The target is an HNH endonuclease signature motif containing protein from Enterococcus faecalis.

Target sequence: MITQERLKELLEYNPETGQFTNKILRGRLKVGAFAGTLRSDGYIQIRLDKKAYYAQQLAFLYMTGKLPEEVDHINRVRSDNRWVNLRESNRQENSRNRKS

Starting nanobody (both chains are numbered sequentially): QVQLQESGGGLVQAGGSLRLSCAGSGRSENIYRVAWFRQAPGKEREFVSSIKDSKTTKVYRDSVKGRFTIARDNAANAVYLQMNSLKPEDTAVYYCAAPFIKEPKLYWGQGTQVTVSS

In silico complex, binder last:
Amino acid sequence: MITQERLKELLEYNPETGQFTNKILRGRLKVGAFAGTLRSDGYIQIRLDKKAYYAQQLAFLYMTGKLPEEVDHINRVRSDNRWVNLRESNRQENSRNRKS
Amino acid sequence: QVQLQESGGGLVQAGGSLRLSCAGSGRSENIYRVAWFRQAPGKEREFVSSIKDSKTTKVYRDSVKGRFTIARDNAANAVYLQMNSLKPEDTAVYYCAAPFIKEPKLYWGQGTQVTVSS
Repeated sequence: MITQERLKELLEYNPETGQFTNKILRGRLKVGAFAGTLRSDGYIQIRLDKKAYYAQQLAFLYMTGKLPEEVDHINRVRSDNRWVNLRESNRQENSRNRKS
Repeated sequence: QVQLQESGGGLVQAGGSLRLSCAGSGRSENIYRVAWFRQAPGKEREFVSSIKDSKTTKVYRDSVKGRFTIARDNAANAVYLQMNSLKPEDTAVYYCAAPFIKEPKLYWGQGTQVTVSS
């Protein structure tokens, strides 16, 4: 499980734009390049230290120091990870609000 | 259209206080989630503080922790940023930003100037 300190060593998060950028050279990614891959379900996925994370979870870890289990996108655009667009939710609430 | 309006800026001496307000115009959706940003001359805009709707996750930039307090006033449909122990480095234009559920974009206010003299 990645720590906030490790996350901040690897990536910069811009709460205004919702984007993560690399602070160090990682694999084929250059310093300053945008981090993450758009999944077919619309979420952004970022791999760090051999583990995959949702970008919205990393945003909460970066900003609050806690890695949440569930994060909602308020405007329902799954790739929009601007800080004000993210809401922490518990597993029970996500299950009730999930649509097919 | 939804617009946000900041107010409460001004000129204050170091050590002083100001209270900023962020309110929605046009009787739009209630503003529950707000982030404050600031931009000093020649610098990039930076995050200052945010408040979210569920039991008040409040986040502060490290340099303002203990000096600034963010709070929501439901009766006024507004979010306030109480800024105490102000320093010259807090001088900036302060902006509030909020999402609205029915819109895919982030709404910004026009900004309010805060100037802290030494």

All structures and effects on binding described here are computed predictions, not measurements.

Round 1 makes the mutation F100L in the binder's CDR3, where the phenylalanine has no consistent contact with the target. The variant comes out behind the starting design in the prediction. It cannot be placed reliably on the target, which suggests that the ring matters indirectly, perhaps by shaping its own loop.

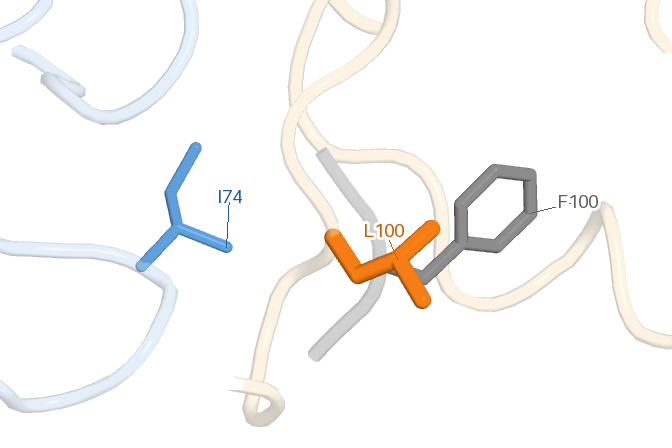
F100L overlaid on the earlier pose near target I74, with the old side chain in gray, the new one in orange and target residues in blue. The close-ups each come from a single predicted structure, whose polar contacts are dashed; the text counts only contacts that most of the models share.

Round 2 tests V59W in CDR2, replacing a valine that rests against target M63. In the prediction, this comes out far behind the starting design. No dependable binding arrangement emerges, probably because the indole is too bulky for the space beside the methionine.

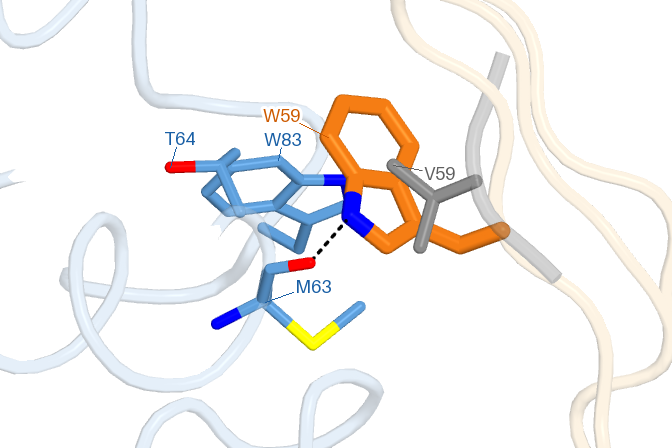
V59W with target M63, T64 and W83.

In round 3, L106I alters a CDR3 leucine that lies against target R82 and V84. The variant comes out ahead in the prediction and becomes the best design so far. Isoleucine keeps the same partners, while the contacts change elsewhere. Binder Y32 now meets target I74 and R87, and binder K52 leaves target F60. Binder R33 gains a hydrogen bond to the backbone of target W83, moving away from target I74 and the like charge of R87. Branching closer to the backbone may seat the binder slightly differently and ease that repulsion. The following rounds carry L106I.

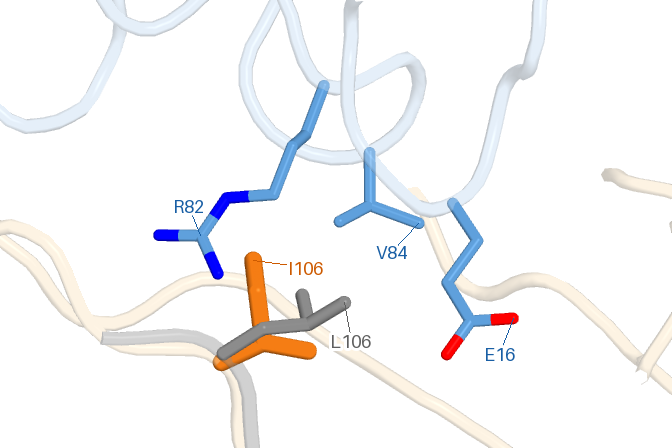
L106I with target E16, R82 and V84.

Round 4 applies F100L to this new background, in which the phenylalanine just grazes target I74 and N75. It comes out behind the best design so far in the prediction. The binder shifts, with the backbones of its L100 and I101 hydrogen bonding to target R87 and its Y32 engaging target E88. Meanwhile, binder Y32, R33 and F37 lose their hold on target I74, V84 and P15, respectively. The phenylalanine again seems to support the pose, and the new polar contacts apparently cannot replace the lost nonpolar ones.

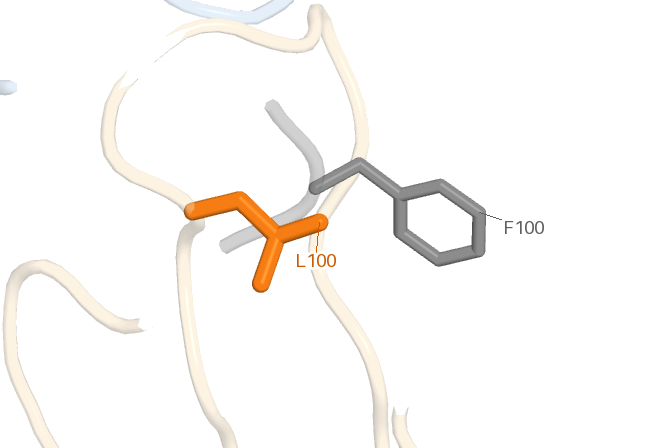
F100L, with the old binder overlaid on the new pose and no target residue near enough to draw.

The mutation in round 5 is S50Q, at a CDR2 serine that hydrogen bonds to target W83. The prediction has it coming out far behind the best design so far, and the complex is left uncertain. Glutamine can also form hydrogen bonds, but it is probably too long to fit where the short hydroxyl reaches the tryptophan.

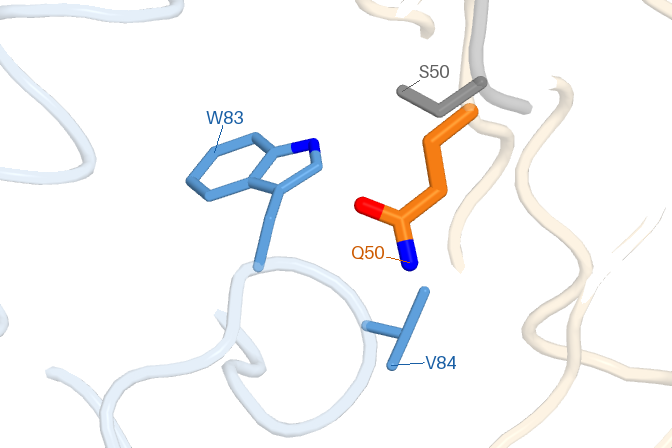
S50Q with target W83 and V84.

Round 6 introduces P99F at a CDR3 proline that sits against target I74 and V84. This variant comes out far behind in the prediction, with no reliable placement on the target. Phenylalanine is nonpolar like those partners, but it is much larger than proline and lacks the ring that restrains the backbone. Either difference could be responsible.

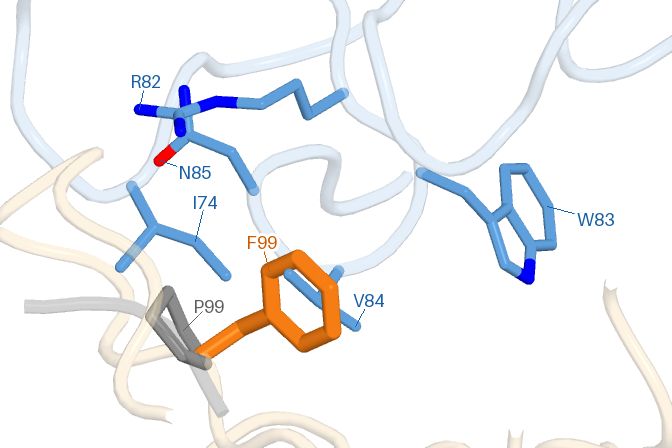
P99F overlaid on the earlier pose, with target I74, R82, W83, V84 and N85.

Round 7 turns to P104W, at another CDR3 proline, which touches target V77 and hydrogen bonds through its backbone to target R82. In the prediction it comes out behind the best design so far. The tryptophan lies along target I74, N75 and R76, and binder I101 also reaches I74. However, the backbone hydrogen bond disappears, binder I106 parts from target R82, and binder R33 parts from target V84. The large ring seems to win its contacts by pulling the loop away from better ones.

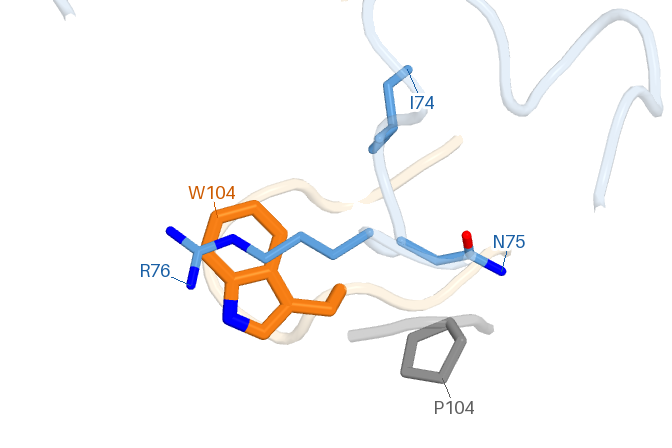
P104W, with the old binder overlaid on the new pose, beside target I74, N75 and R76.

With P99G, round 8 removes the side chain that meets target I74 and V84. The result comes out far behind in the prediction, and the binder's position is unresolved. Glycine cannot crowd anything, so excess bulk is not the only hazard here. The proline probably supplies both stiffness and a close nonpolar fit.

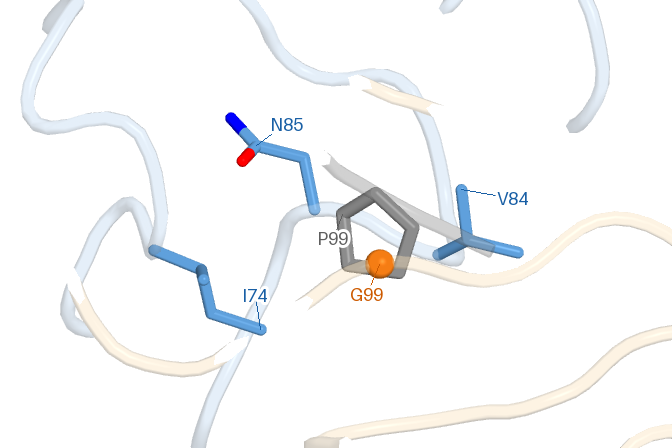
P99G overlaid on the earlier pose, with target I74, V84 and N85.

Round 9 tries V59M at the CDR2 valine next to target M63. Methionine comes out far behind the best design so far in the prediction. It keeps that contact and extends to target T64, but binder framework residue F47 loses touch with target W83. Together with V59W, this suggests that a larger side chain here, even a flexible one, disturbs the neighboring fit.

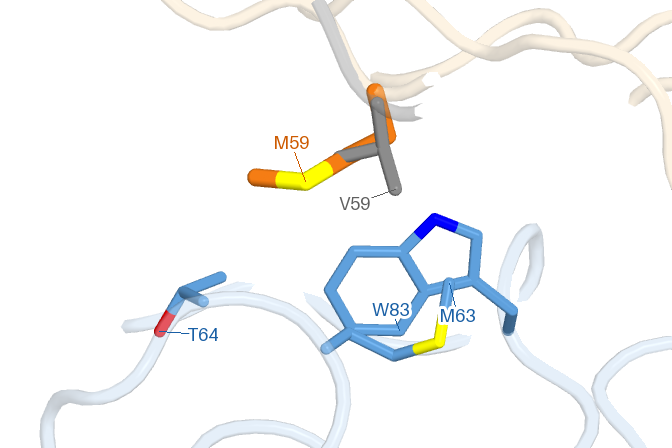
V59M with target M63, T64 and W83.

In round 10, R33W replaces a CDR1 arginine that lies against target W83 and V84 and hydrogen bonds to the target backbone at W83 and L86. The variant comes out far behind in the prediction. Tryptophan touches target F60, W83 and V84 and keeps the bond to L86, but loses the bond to W83, and the binder moves. Although binder P104 gains target N75, binder F37, I106 and W108 lose target P15, R82 and E16, respectively. Accommodating a broad, rigid ring probably loosens the rest of the interface.

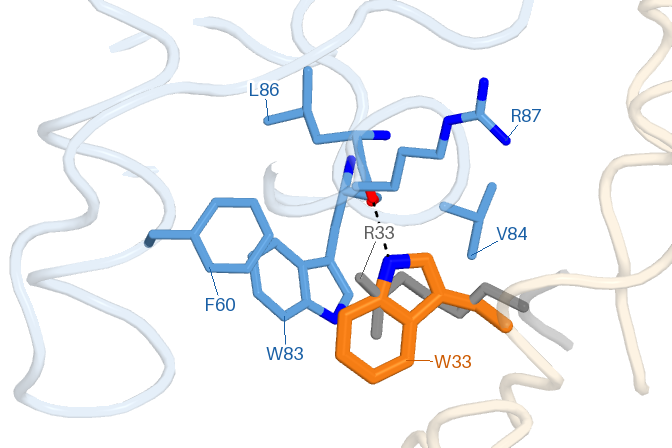
R33W with target F60, W83, V84, L86 and R87.

Round 11 makes A97F at the base of CDR3, where the alanine only brushes target V84. The prediction has it coming out far behind the best design so far, without a well-defined complex. A light contact need not mean spare room, and the ring may clash with the target or with the binder itself.

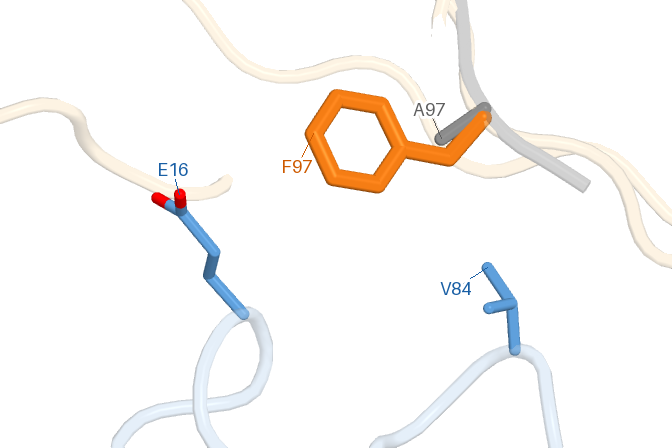
A97F overlaid on the earlier pose, with target E16 and V84.

Round 12 tests P99A at the proline that contacts target I74 and V84. Alanine comes out far behind in the prediction. It only skims I74, and the binder slides much as in round 4: its Y32 and I101 hydrogen bond to target E88 and R87, and its I106 reaches target N85. Binder Y32, R33 and F37 again let go of target I74, V84 and P15. A methyl group apparently cannot hold the loop in place as the proline ring does.

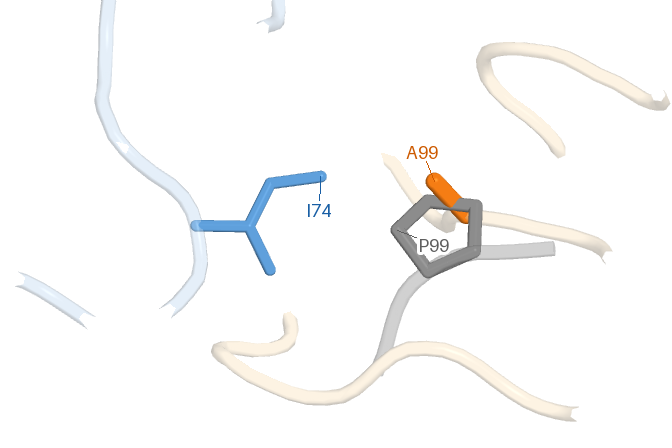
P99A, with the old binder overlaid on the new pose, beside target I74.

The mutation in round 13, S50K, replaces the serine that hydrogen bonds to target W83. In the prediction, the variant comes out far behind the best design so far and has no trustworthy placement. As with glutamine, length is the likely problem, and lysine may add the cost of burying a charge near target M63 and W83.

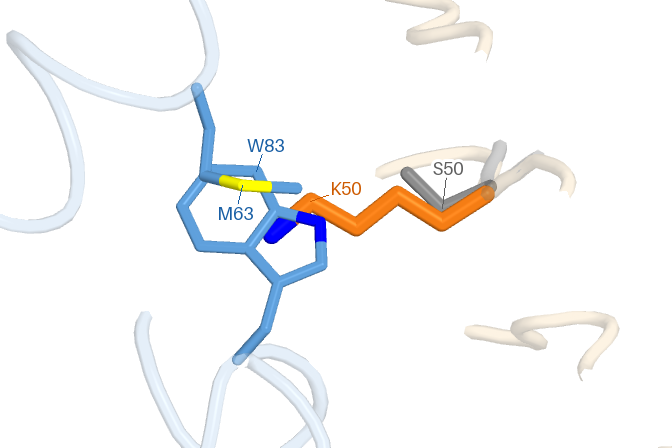
S50K overlaid on the earlier pose, with target M63 and W83.

Round 14 examines I106F at the CDR3 isoleucine lying against target R82 and V84. It comes out far behind in the prediction. Phenylalanine keeps both partners, while binder V59 gains target W83 and binder F37 loses target P15. These modest changes do not explain so large a setback, though the position may be sensitive to side-chain shape.

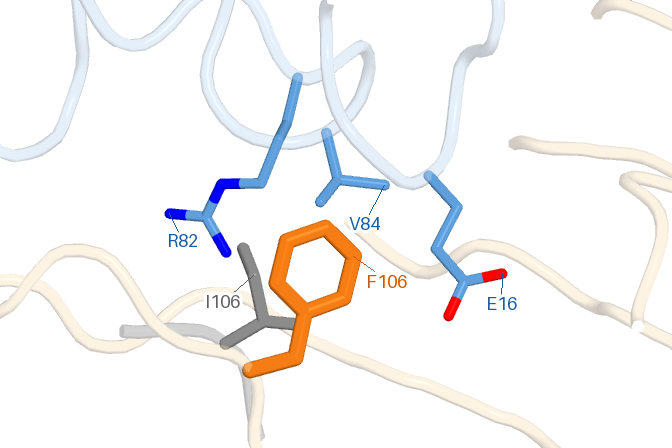
I106F with target E16, R82 and V84.

In round 15, P99Q puts a polar side chain where the proline meets target I74 and V84. Glutamine comes out far behind the best design so far in the prediction, leaving the binding arrangement in doubt. Large, small and polar replacements have all fared poorly, which points to a need for proline's particular shape and backbone restraint.

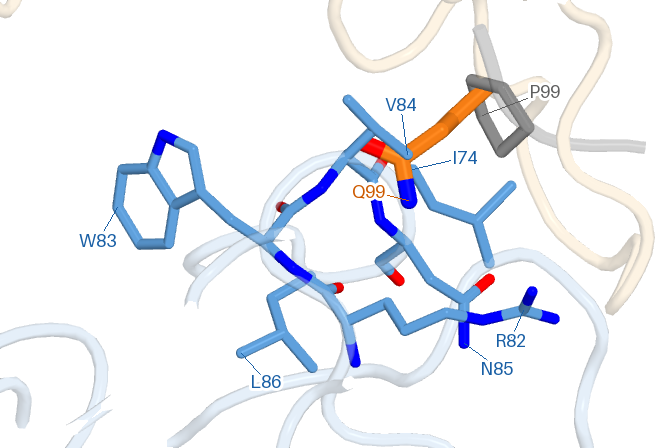
P99Q overlaid on the earlier pose, with target I74, R82, W83, V84, N85 and L86.

Round 16 introduces Y32R in CDR1, where the tyrosine leans on target I74 and R87. This comes out behind in the prediction. The new arginine finds no lasting partner. Binder R33 leaves target W83 and V84 and returns to target I74 and the like-charged R87, while binder K52 picks up a hydrogen bond to the W83 backbone. Added positive charge probably suits the surroundings of R87 less well than an aromatic ring.

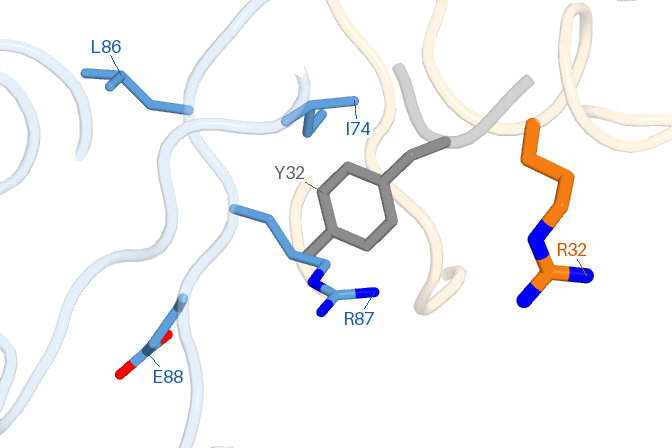
Y32R with target I74, L86, R87 and E88.

Round 17 makes R33N at the CDR1 arginine that contacts target W83 and V84 and bonds to the backbone of target W83 and L86. The variant comes out far ahead of the best design so far in the prediction and is kept. Asparagine nestles against target I74 and V84 and hydrogen bonds to the backbone of V84 and L86. Binder A35 now reaches V84, and binder K52 both touches target W83 and bonds to its backbone. Binder Y32 leaves target R87, and binder R45 loses its close packing with target E16 but keeps their salt bridge. The short amide probably satisfies the exposed backbone while letting the surfaces close together, without tryptophan's bulk or arginine's charge near R87.

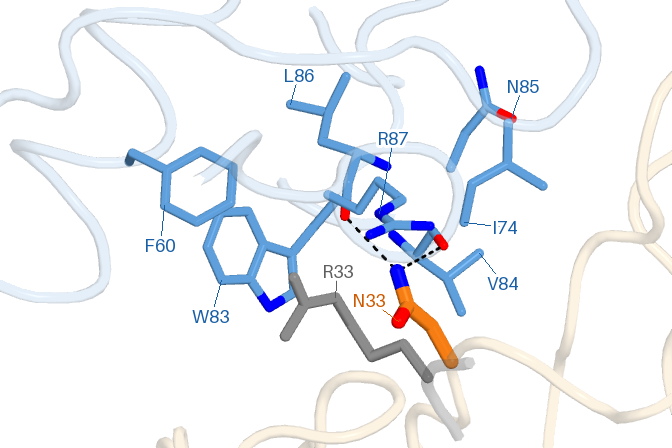
R33N with target F60, I74, W83, V84, N85, L86 and R87.

The best design overall carries R33N and L106I. It comes out far ahead of the starting nanobody in the prediction, and its interface is modelled with confidence.

Final sequence: QVQLQESGGGLVQAGGSLRLSCAGSGRSENIYNVAWFRQAPGKEREFVSSIKDSKTTKVYRDSVKGRFTIARDNAANAVYLQMNSLKPEDTAVYYCAAPFIKEPKIYWGQGTQVTVSS

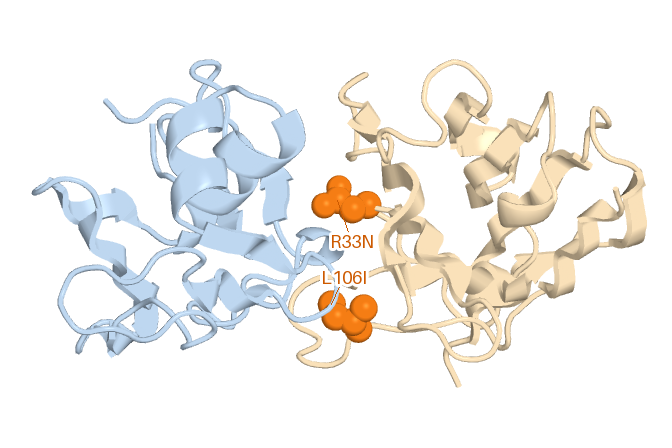
The final complex, with the target in pale blue, the binder in pale orange and the side chains that differ from the start as orange spheres.

The predictions favor a binder that fits closely around target I74 and the stretch from R82 to L86. They prefer a short, neutral hydrogen-bonding side chain at binder position 33, where asparagine joins binder K52 in pairing with the target backbone. Around target V84 they favor compact nonpolar residues: alanine at 97, proline at 99 and isoleucine at 106. In CDR2, the small S50 suits target W83 and the short V59 suits target M63. Binder Y32, F100 and P104 are also preferred to the replacements tried, and CDR3 adds backbone hydrogen bonds from K102 to target I74 and from P104 to target N75 and R82.

The binder's framework completes the modelled interface, although these positions were not varied. Its aromatic F37, F47 and W108 together cover target P15, E16, M63 and W83, and its R45 pairs with the charge of E16. The predictions argue against larger side chains at binder positions 50, 59 and 97, aromatic rings at 33, 104 and 106, replacing P99, and positive charge in CDR1 near target R87. They favor keeping the whole interface seated over gaining a local contact that displaces it.